Reading a nanobody interface with a DUF4219 protein

How can a binder cover oily side chains when acids and bases lie all around them? It must bury the nonpolar surface while giving nearby charges suitable partners or leaving them in water. That is the problem posed by this site on a DUF4219 domain-containing protein from Amygdaloideae. All structures and binding changes here are computational predictions rather than observations.

Target: MTDTVVPSLIVHKLLNQNNYEVWSSRVKTYLLAKDLWDIVEATTEPPKREDGEVEYKAWRKSNAEALHFIRISCGEDTFSFIRGTSTAKVAWDILAEKLKPAEASQATGTGMCTFALSI

Starting nanobody: QVQLQESGGGLVQPGGSLRLSCSASGSLNSSYLLGWYRQALGKQRELVANISGDGYADYIDSVKGRFTISRDNAKNMVYLQMNSLKPEDTAVYFCNAVNTNPEGGGSPKFYWGQGTQVTVSS

Structure prediction before any mutation:
Amino acid sequence: MTDTVVPSLIVHKLLNQNNYEVWSSRVKTYLLAKDLWDIVEATTEPPKREDGEVEYKAWRKSNAEALHFIRISCGEDTFSFIRGTSTAKVAWDILAEKLKPAEASQATGTGMCTFALSI
Amino acid sequence: QVQLQESGGGLVQPGGSLRLSCSASGSLNSSYLLGWYRQALGKQRELVANISGDGYADYIDSVKGRFTISRDNAKNMVYLQMNSLKPEDTAVYFCNAVNTNPEGGGSPKFYWGQGTQVTVSS
């Protein structure tokens, strides 16, 4: 038996246009439990190989594991948003931008949500 | 920094065809995911088509077989060929770009054009 992660056991339904909030909560919880969420949430640049081989390889492994789970948790249409990504952080940020519902705000005369186009 | 500008929208009869173009001011390399979105009056913006840097195209079901996305990186262009147009395709169409491998590994930047109106008269 291989160590295959089956996303339906964790997210119940692959990511689609309508389930981002529940999906993201479950994926985040899973990645936290695997000690992988820091890779996705990172606010600093990834380590470079020239700065330390051991640290770079540890990052590369953790990034690949997090990115893999995010990718296999996506439905066919939502995977297309992240097909070319190489970091879990970029994949996550793209999915959030494309699929996260705009936060409720006062609608009268104030700013635009992240999903609205600038005019 | 990428600036996008759409062209090719207009008024067309049902069953007709239009070709939308989107020009970019910056270099579009294989790291860019390019796409077309549309927003009909009173509705949320929705994906129409994406094309990856390696040419993999994907479409929403309602346009499969009628619309074709393509890209020409040497000319910094992305296109949407729209055939067999229906009144339901009436919307403002927006070009979108995101670098899927941003320099420094940080948060990606999303670029949007101003939009071009497509109206299919019924």

Numbering is sequential along each chain, not by an antibody scheme. The target's helices present nonpolar F81, V90 and I94 among charged E76, D77, D93, E97 and K98, and a loop supplies R83, G84, T85 and S86. Each variant is made from, and compared with, the best design so far, called the reference. All mutations are in the binder.

1. Q: Would V98L make the binder better? A: Probably not; it looks far worse. Binder V98, in CDR3, packs against target I94, whereas the leucine variant has no reliable modelled pose. Both residues are nonpolar, so leucine's extra length or different branching may be the trouble. The starting design remains the reference.

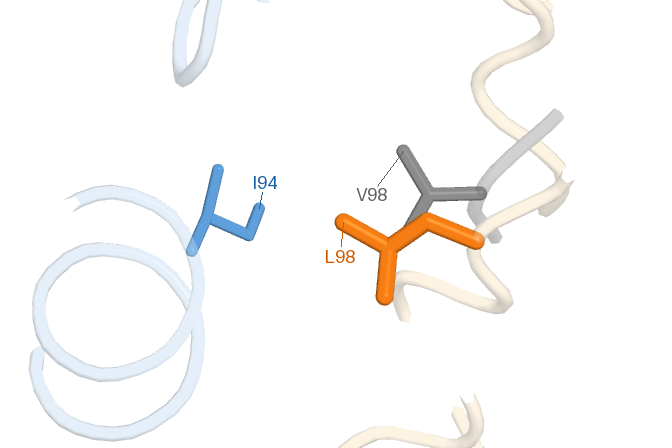
V98L beside target I94, with the old side chain gray, the new one orange and target residues blue. Only one of the repeated predictions is pictured each time, with dashes for its possible hydrogen bonds; the text goes by what most predictions agree on, which may be fewer bonds.

2. Q: Does S52R tend to improve or spoil binding? A: It is predicted to spoil it badly. Binder S52, in CDR2, only grazes target R83, and with arginine the complex cannot be placed with confidence. A long cation beside another could bring both crowding and repulsion. Serine stays.

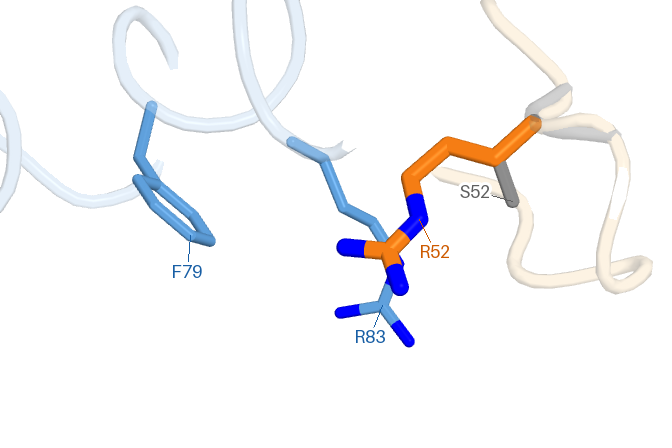
S52R laid onto the earlier design's pose, with target F79 and R83.

3. Q: How would you describe the impact of G104S+G105A+F110W on binding? A: Strongly negative, most likely. In CDR3, G104 brushes target E45 and P46, G105 brushes P46 and V90, and F110 rests on I94 and E97. No dependable pose emerges afterward. Lost glycine flexibility or the larger ring could be responsible, but this variant cannot separate them. None is kept.

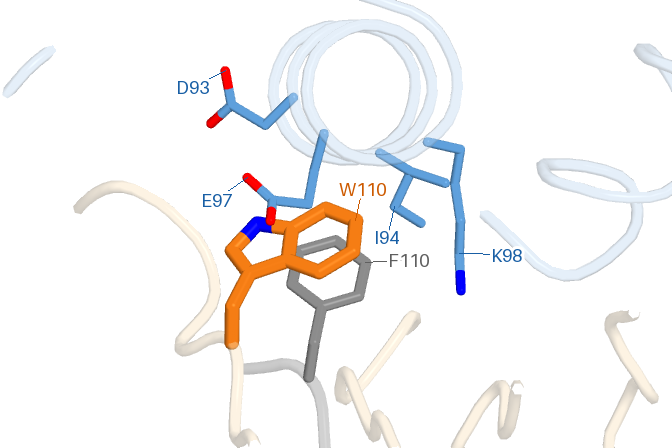
F110W with target D93, I94, E97 and K98.

4. Q: Does the N101W+G104R+G105K variant bind more tightly or more loosely than the reference? A: Far more loosely, by prediction. Binder N101 hydrogen-bonds to target S86, and the glycines lie lightly against the surface. The variant's placement is uncertain. Although the new cations might seem suited to target E45, all three mutations add bulk to CDR3, and none can be singled out. All are dropped.

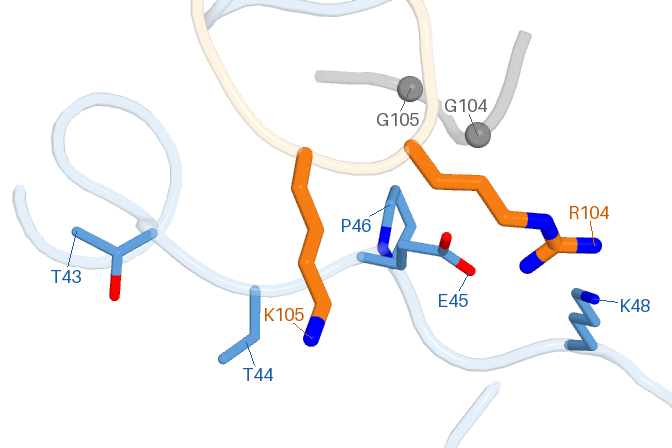
G104R and G105K laid onto the earlier design's pose, with target T43, T44, E45, P46 and K48.

5. Q: Does N96H leave binding intact? A: Yes, essentially untouched in the model. Binder N96, at the base of CDR3, hydrogen-bonds to target K98; histidine keeps that bond and also reaches E97. The added bond brings no clear gain, perhaps because it merely replaces bonds to water. The reference keeps asparagine.

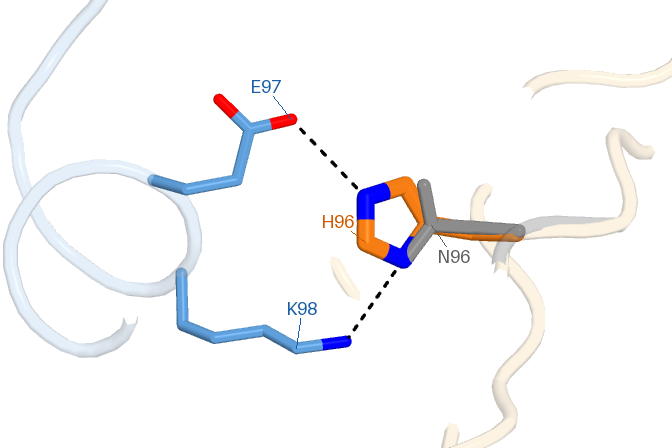
N96H with target E97 and K98, the old binder laid onto the new pose.

6. Q: Would T100Y make the binder better? A: Probably not; it looks much worse. Binder T100, in CDR3, nestles against target G84, T85 and I94, and tyrosine leaves the model without a convincing complex. The space where loop meets helix probably fits threonine but not an aromatic ring. Threonine stays.

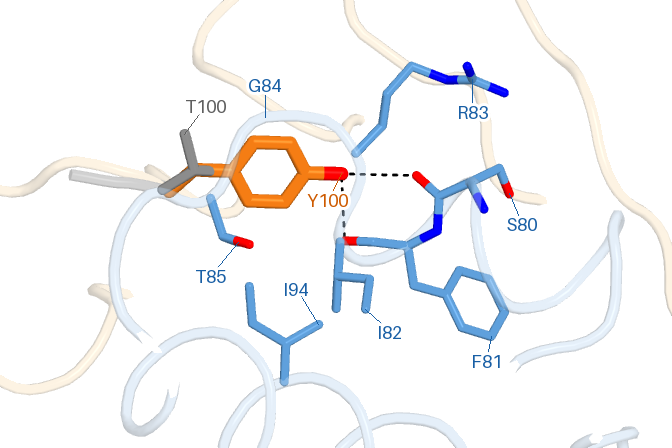
T100Y with target S80 through T85 and I94.

7. Q: Does P108G tend to improve or spoil binding? A: The prediction is that it spoils it severely. Binder P108, in CDR3, lies on target V90, D93 and I94; the glycine variant finds no trustworthy pose. Removing the ring plausibly costs both nonpolar contact and loop stiffness. Proline is retained.

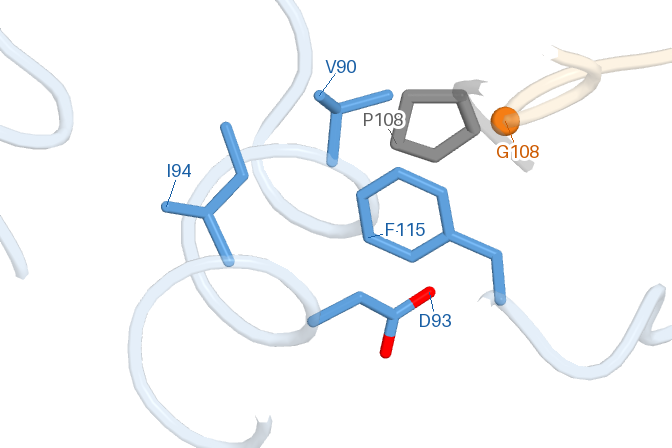
P108G with target V90, D93, I94 and F115.

8. Q: How would you describe the impact of F110L? A: Very negative, most likely. Binder F110 covers target I94 and E97, but with leucine the binding arrangement is unresolved. Nonpolar character alone seems insufficient, and the flat ring's shape may matter. The reference is unchanged.

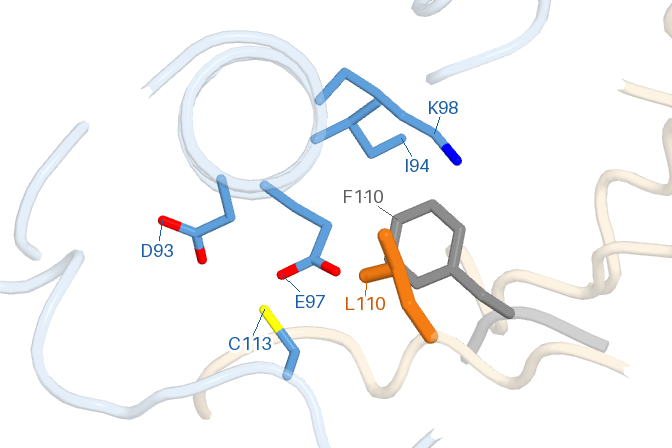
F110L with target D93, I94, E97, K98 and C113.

9. Q: Does Y59L+V98Y+G104F bind more tightly or more loosely than the reference? A: Much more loosely, the model predicts. Binder Y59, in CDR2, has no lasting target contact, V98 meets target I94, and G104 skims E45 and P46. The variant cannot be positioned reliably. Crowding at 98 would agree with V98L, though either other mutation could contribute. All are discarded.

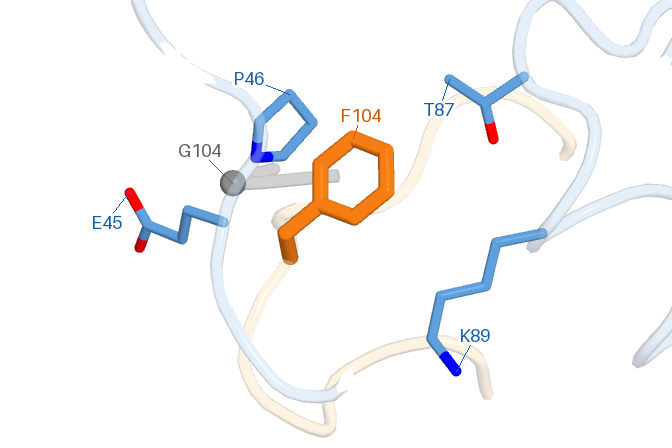
G104F laid onto the earlier design's pose, with target E45, P46, T87 and K89.

10. Q: Does F110Y leave binding intact? A: No, it is expected to impair binding greatly. Tyrosine adds only a hydroxyl to the ring that sits on target I94 and E97, yet no credible pose remains. The hydroxyl may lack room or a partner; together with F110L, this suggests a demanding fit. Phenylalanine stays.

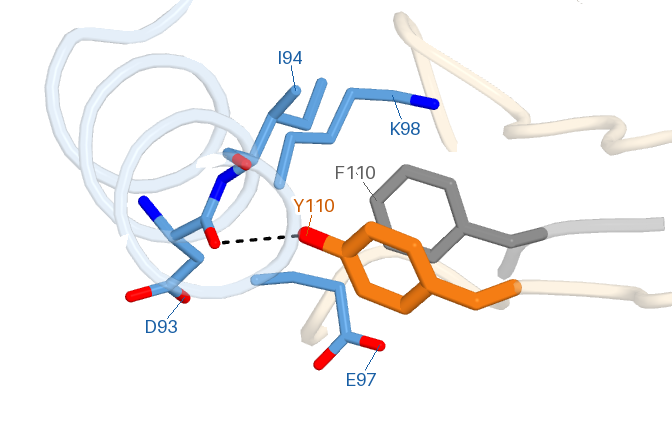
F110Y with target D93, I94, E97 and K98.

11. Q: Would N101Q make the binder better? A: Probably, yes. Binder N101 hydrogen-bonds to target S86, and glutamine keeps this bond while adding one to the backbone of G84. The extra methylene apparently lets the same amide reach more of the target loop. This variant becomes the reference.

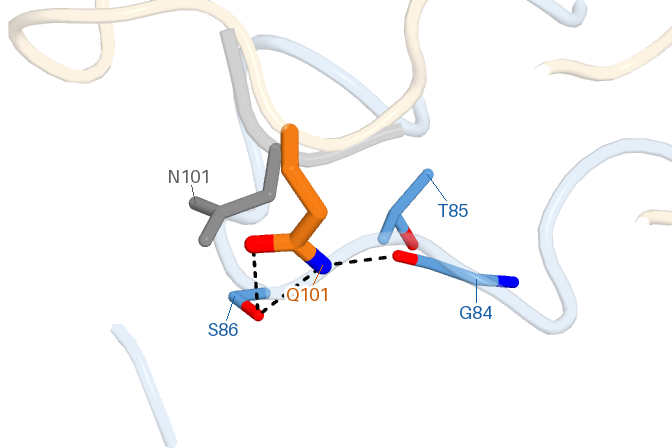
N101Q with target G84, T85 and S86.

12. Q: Does D58A tend to improve or spoil binding? A: It is predicted to improve it. Binder D58, in CDR2, hydrogen-bonds to target S80 but presses against D77, another acid. Alanine gives up the bond and still touches D77, while binder framework residue I60 gains contact with target Q17. Relief of like-charge repulsion probably outweighs the lost bond. D58A joins N101Q in the reference.

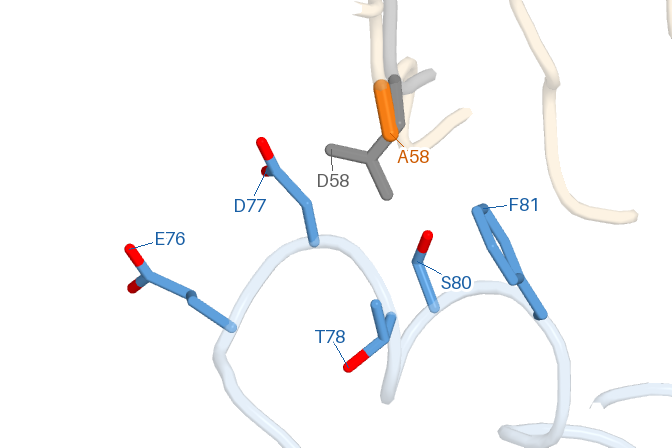
D58A with target E76, D77, T78, S80 and F81.

13. Q: How would you describe the impact of S52A+A58T+E103P? A: Positive, most likely. Binder A52, like the serine, just brushes target S80 and R83, and T58, like the alanine, rests on D77. In CDR3, E103 has no persistent contact, while P103 grazes target E45. Binder K64 loses its salt bridge to D77, and T100 its hydrogen bond to the G84 backbone, so the contacts do not explain the gain. Proline may steady the loop, but no mutation can take individual credit. All three enter the reference.

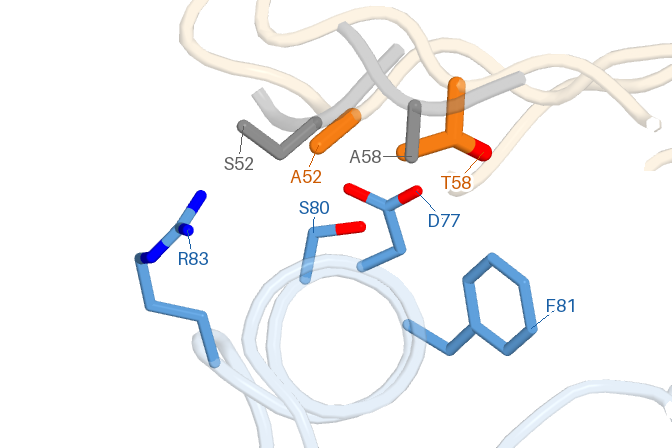
A58T and S52A with target D77, S80, F81 and R83.

14. Q: In this updated background, does F110L bind more tightly or more loosely than the reference? A: Far more loosely, as modelled. Binder F110 touches target I94 and E97; leucine keeps only E97, and the pose moves. Binder L33 and N50 stop packing on target K98, and Q44 on A102. Binder Y37, Y56 and T100 gain contacts with K98, R83 and the G84 backbone, respectively, apparently without compensating. The ring's cover of I94 seems to help seat the whole binder, and F110 is retained.

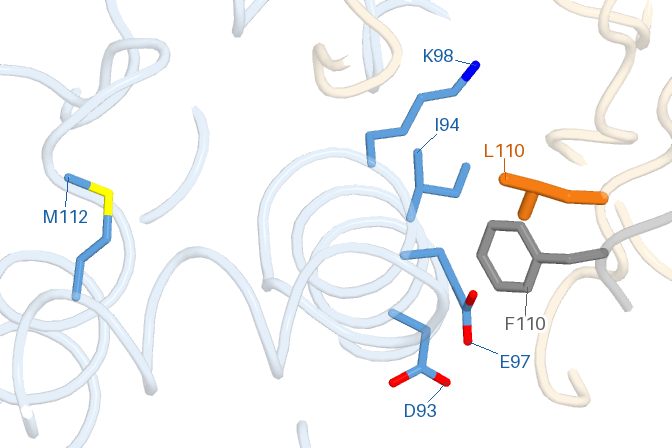
F110L with target D93, I94, E97, K98 and M112.

15. Q: Does T58E leave binding intact? A: No, it impairs predicted binding. Binder T58 touches target D77; glutamate touches both D77 and S80, and the binder shifts. Binder N50 trades its hydrogen bond to target K98 for one to S80, Y37 and Y56 gain contacts, and L33 and Q44 lose some. As with aspartate, an acid beside D77 is the likely liability. Threonine stays.

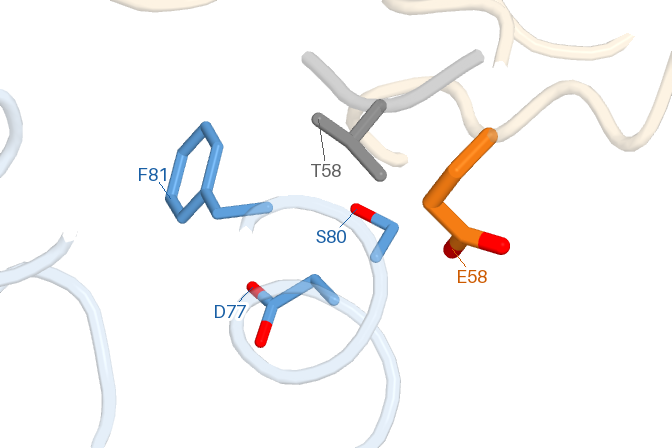
T58E with target D77, S80 and F81.

16. Q: Would G104S make the binder better? A: Probably not; it looks unchanged. Binder G104 skims target E45 and P46, and serine settles against E45, while binder Q101 loses its hydrogen bond to target S86. These effects may cancel. Serine's tolerance here hints that G105A or F110W caused the loss in variant 3, although the background differs. The reference keeps glycine.

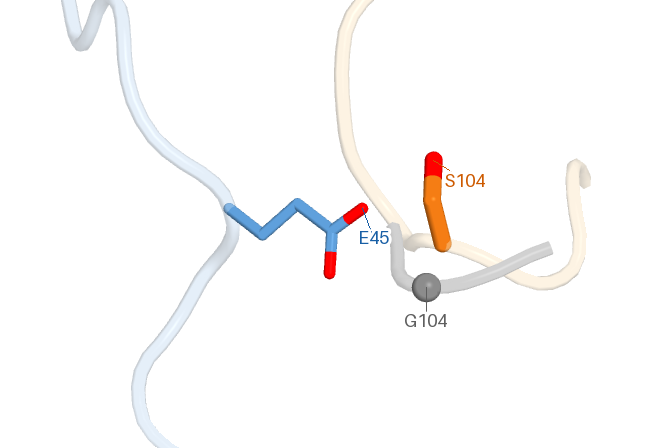
G104S with target E45.

17. Q: Does D54S+N96L+T100E tend to improve or spoil binding? A: It is expected to spoil it badly. In the reference, CDR2 residue D54 forms a salt bridge with target R83, N96 hydrogen-bonds to K98, and T100 fits against G84, T85 and I94. The variant yields no secure pose. It removes polar partners and puts a charge beside nonpolar I94, any of which could be costly. None is carried forward.

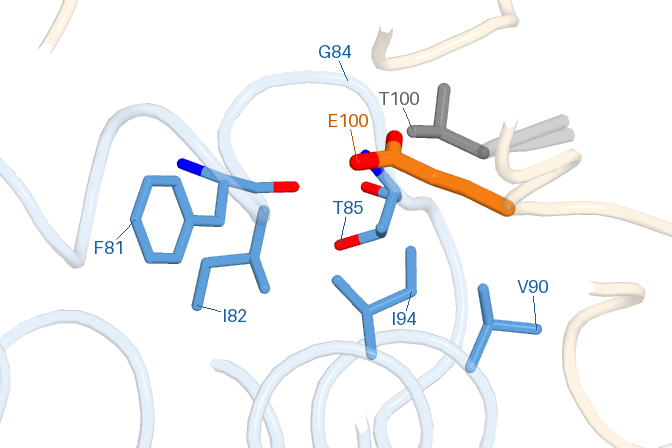
T100E laid onto the earlier design's pose, with target F81, I82, G84, T85, V90 and I94.

The best design overall is variant 13, which is S52A+D58T+N101Q+E103P relative to the start. It is predicted to bind far better than the starting nanobody, with a confidently modelled interface.

Final nanobody: QVQLQESGGGLVQPGGSLRLSCSASGSLNSSYLLGWYRQALGKQRELVANIAGDGYATYIDSVKGRFTISRDNAKNMVYLQMNSLKPEDTAVYFCNAVNTQPPGGGSPKFYWGQGTQVTVSS

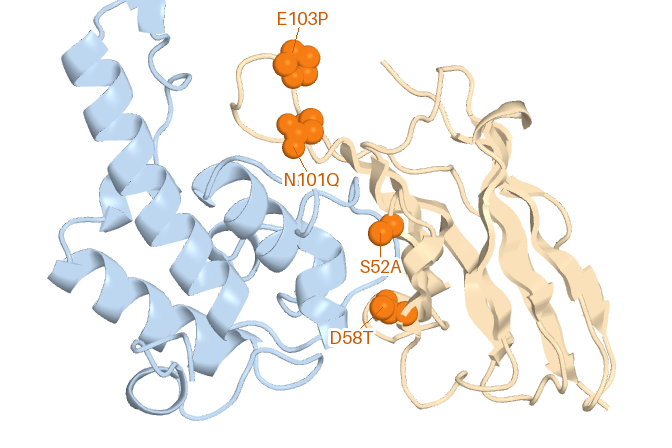
The final complex, with the target pale blue, the binder pale orange and side chains that differ from the start as orange spheres.

What does this target want? The predictions favor a closely fitted CDR3 over target V90, I94 and the adjoining loop: compact valine at binder 98, threonine at 100, proline at 108 and phenylalanine at 110. They also favor glutamine at binder 101, reaching target G84 and S86, and a small, uncharged residue at binder 58, facing target D77. Asparagine and histidine serve about equally at binder 96, opposite target K98.

The final model also pairs binder D54 with target R83, covers target F81 with binder L33, L47 and N50, and hydrogen-bonds binder Y56 to target E76 and D77, though none of these binder positions is tested alone. The predictions argue against an acid at binder 58, arginine at 52, extra bulk at 98 or 100, glycine at 108, and even conservative replacements of F110.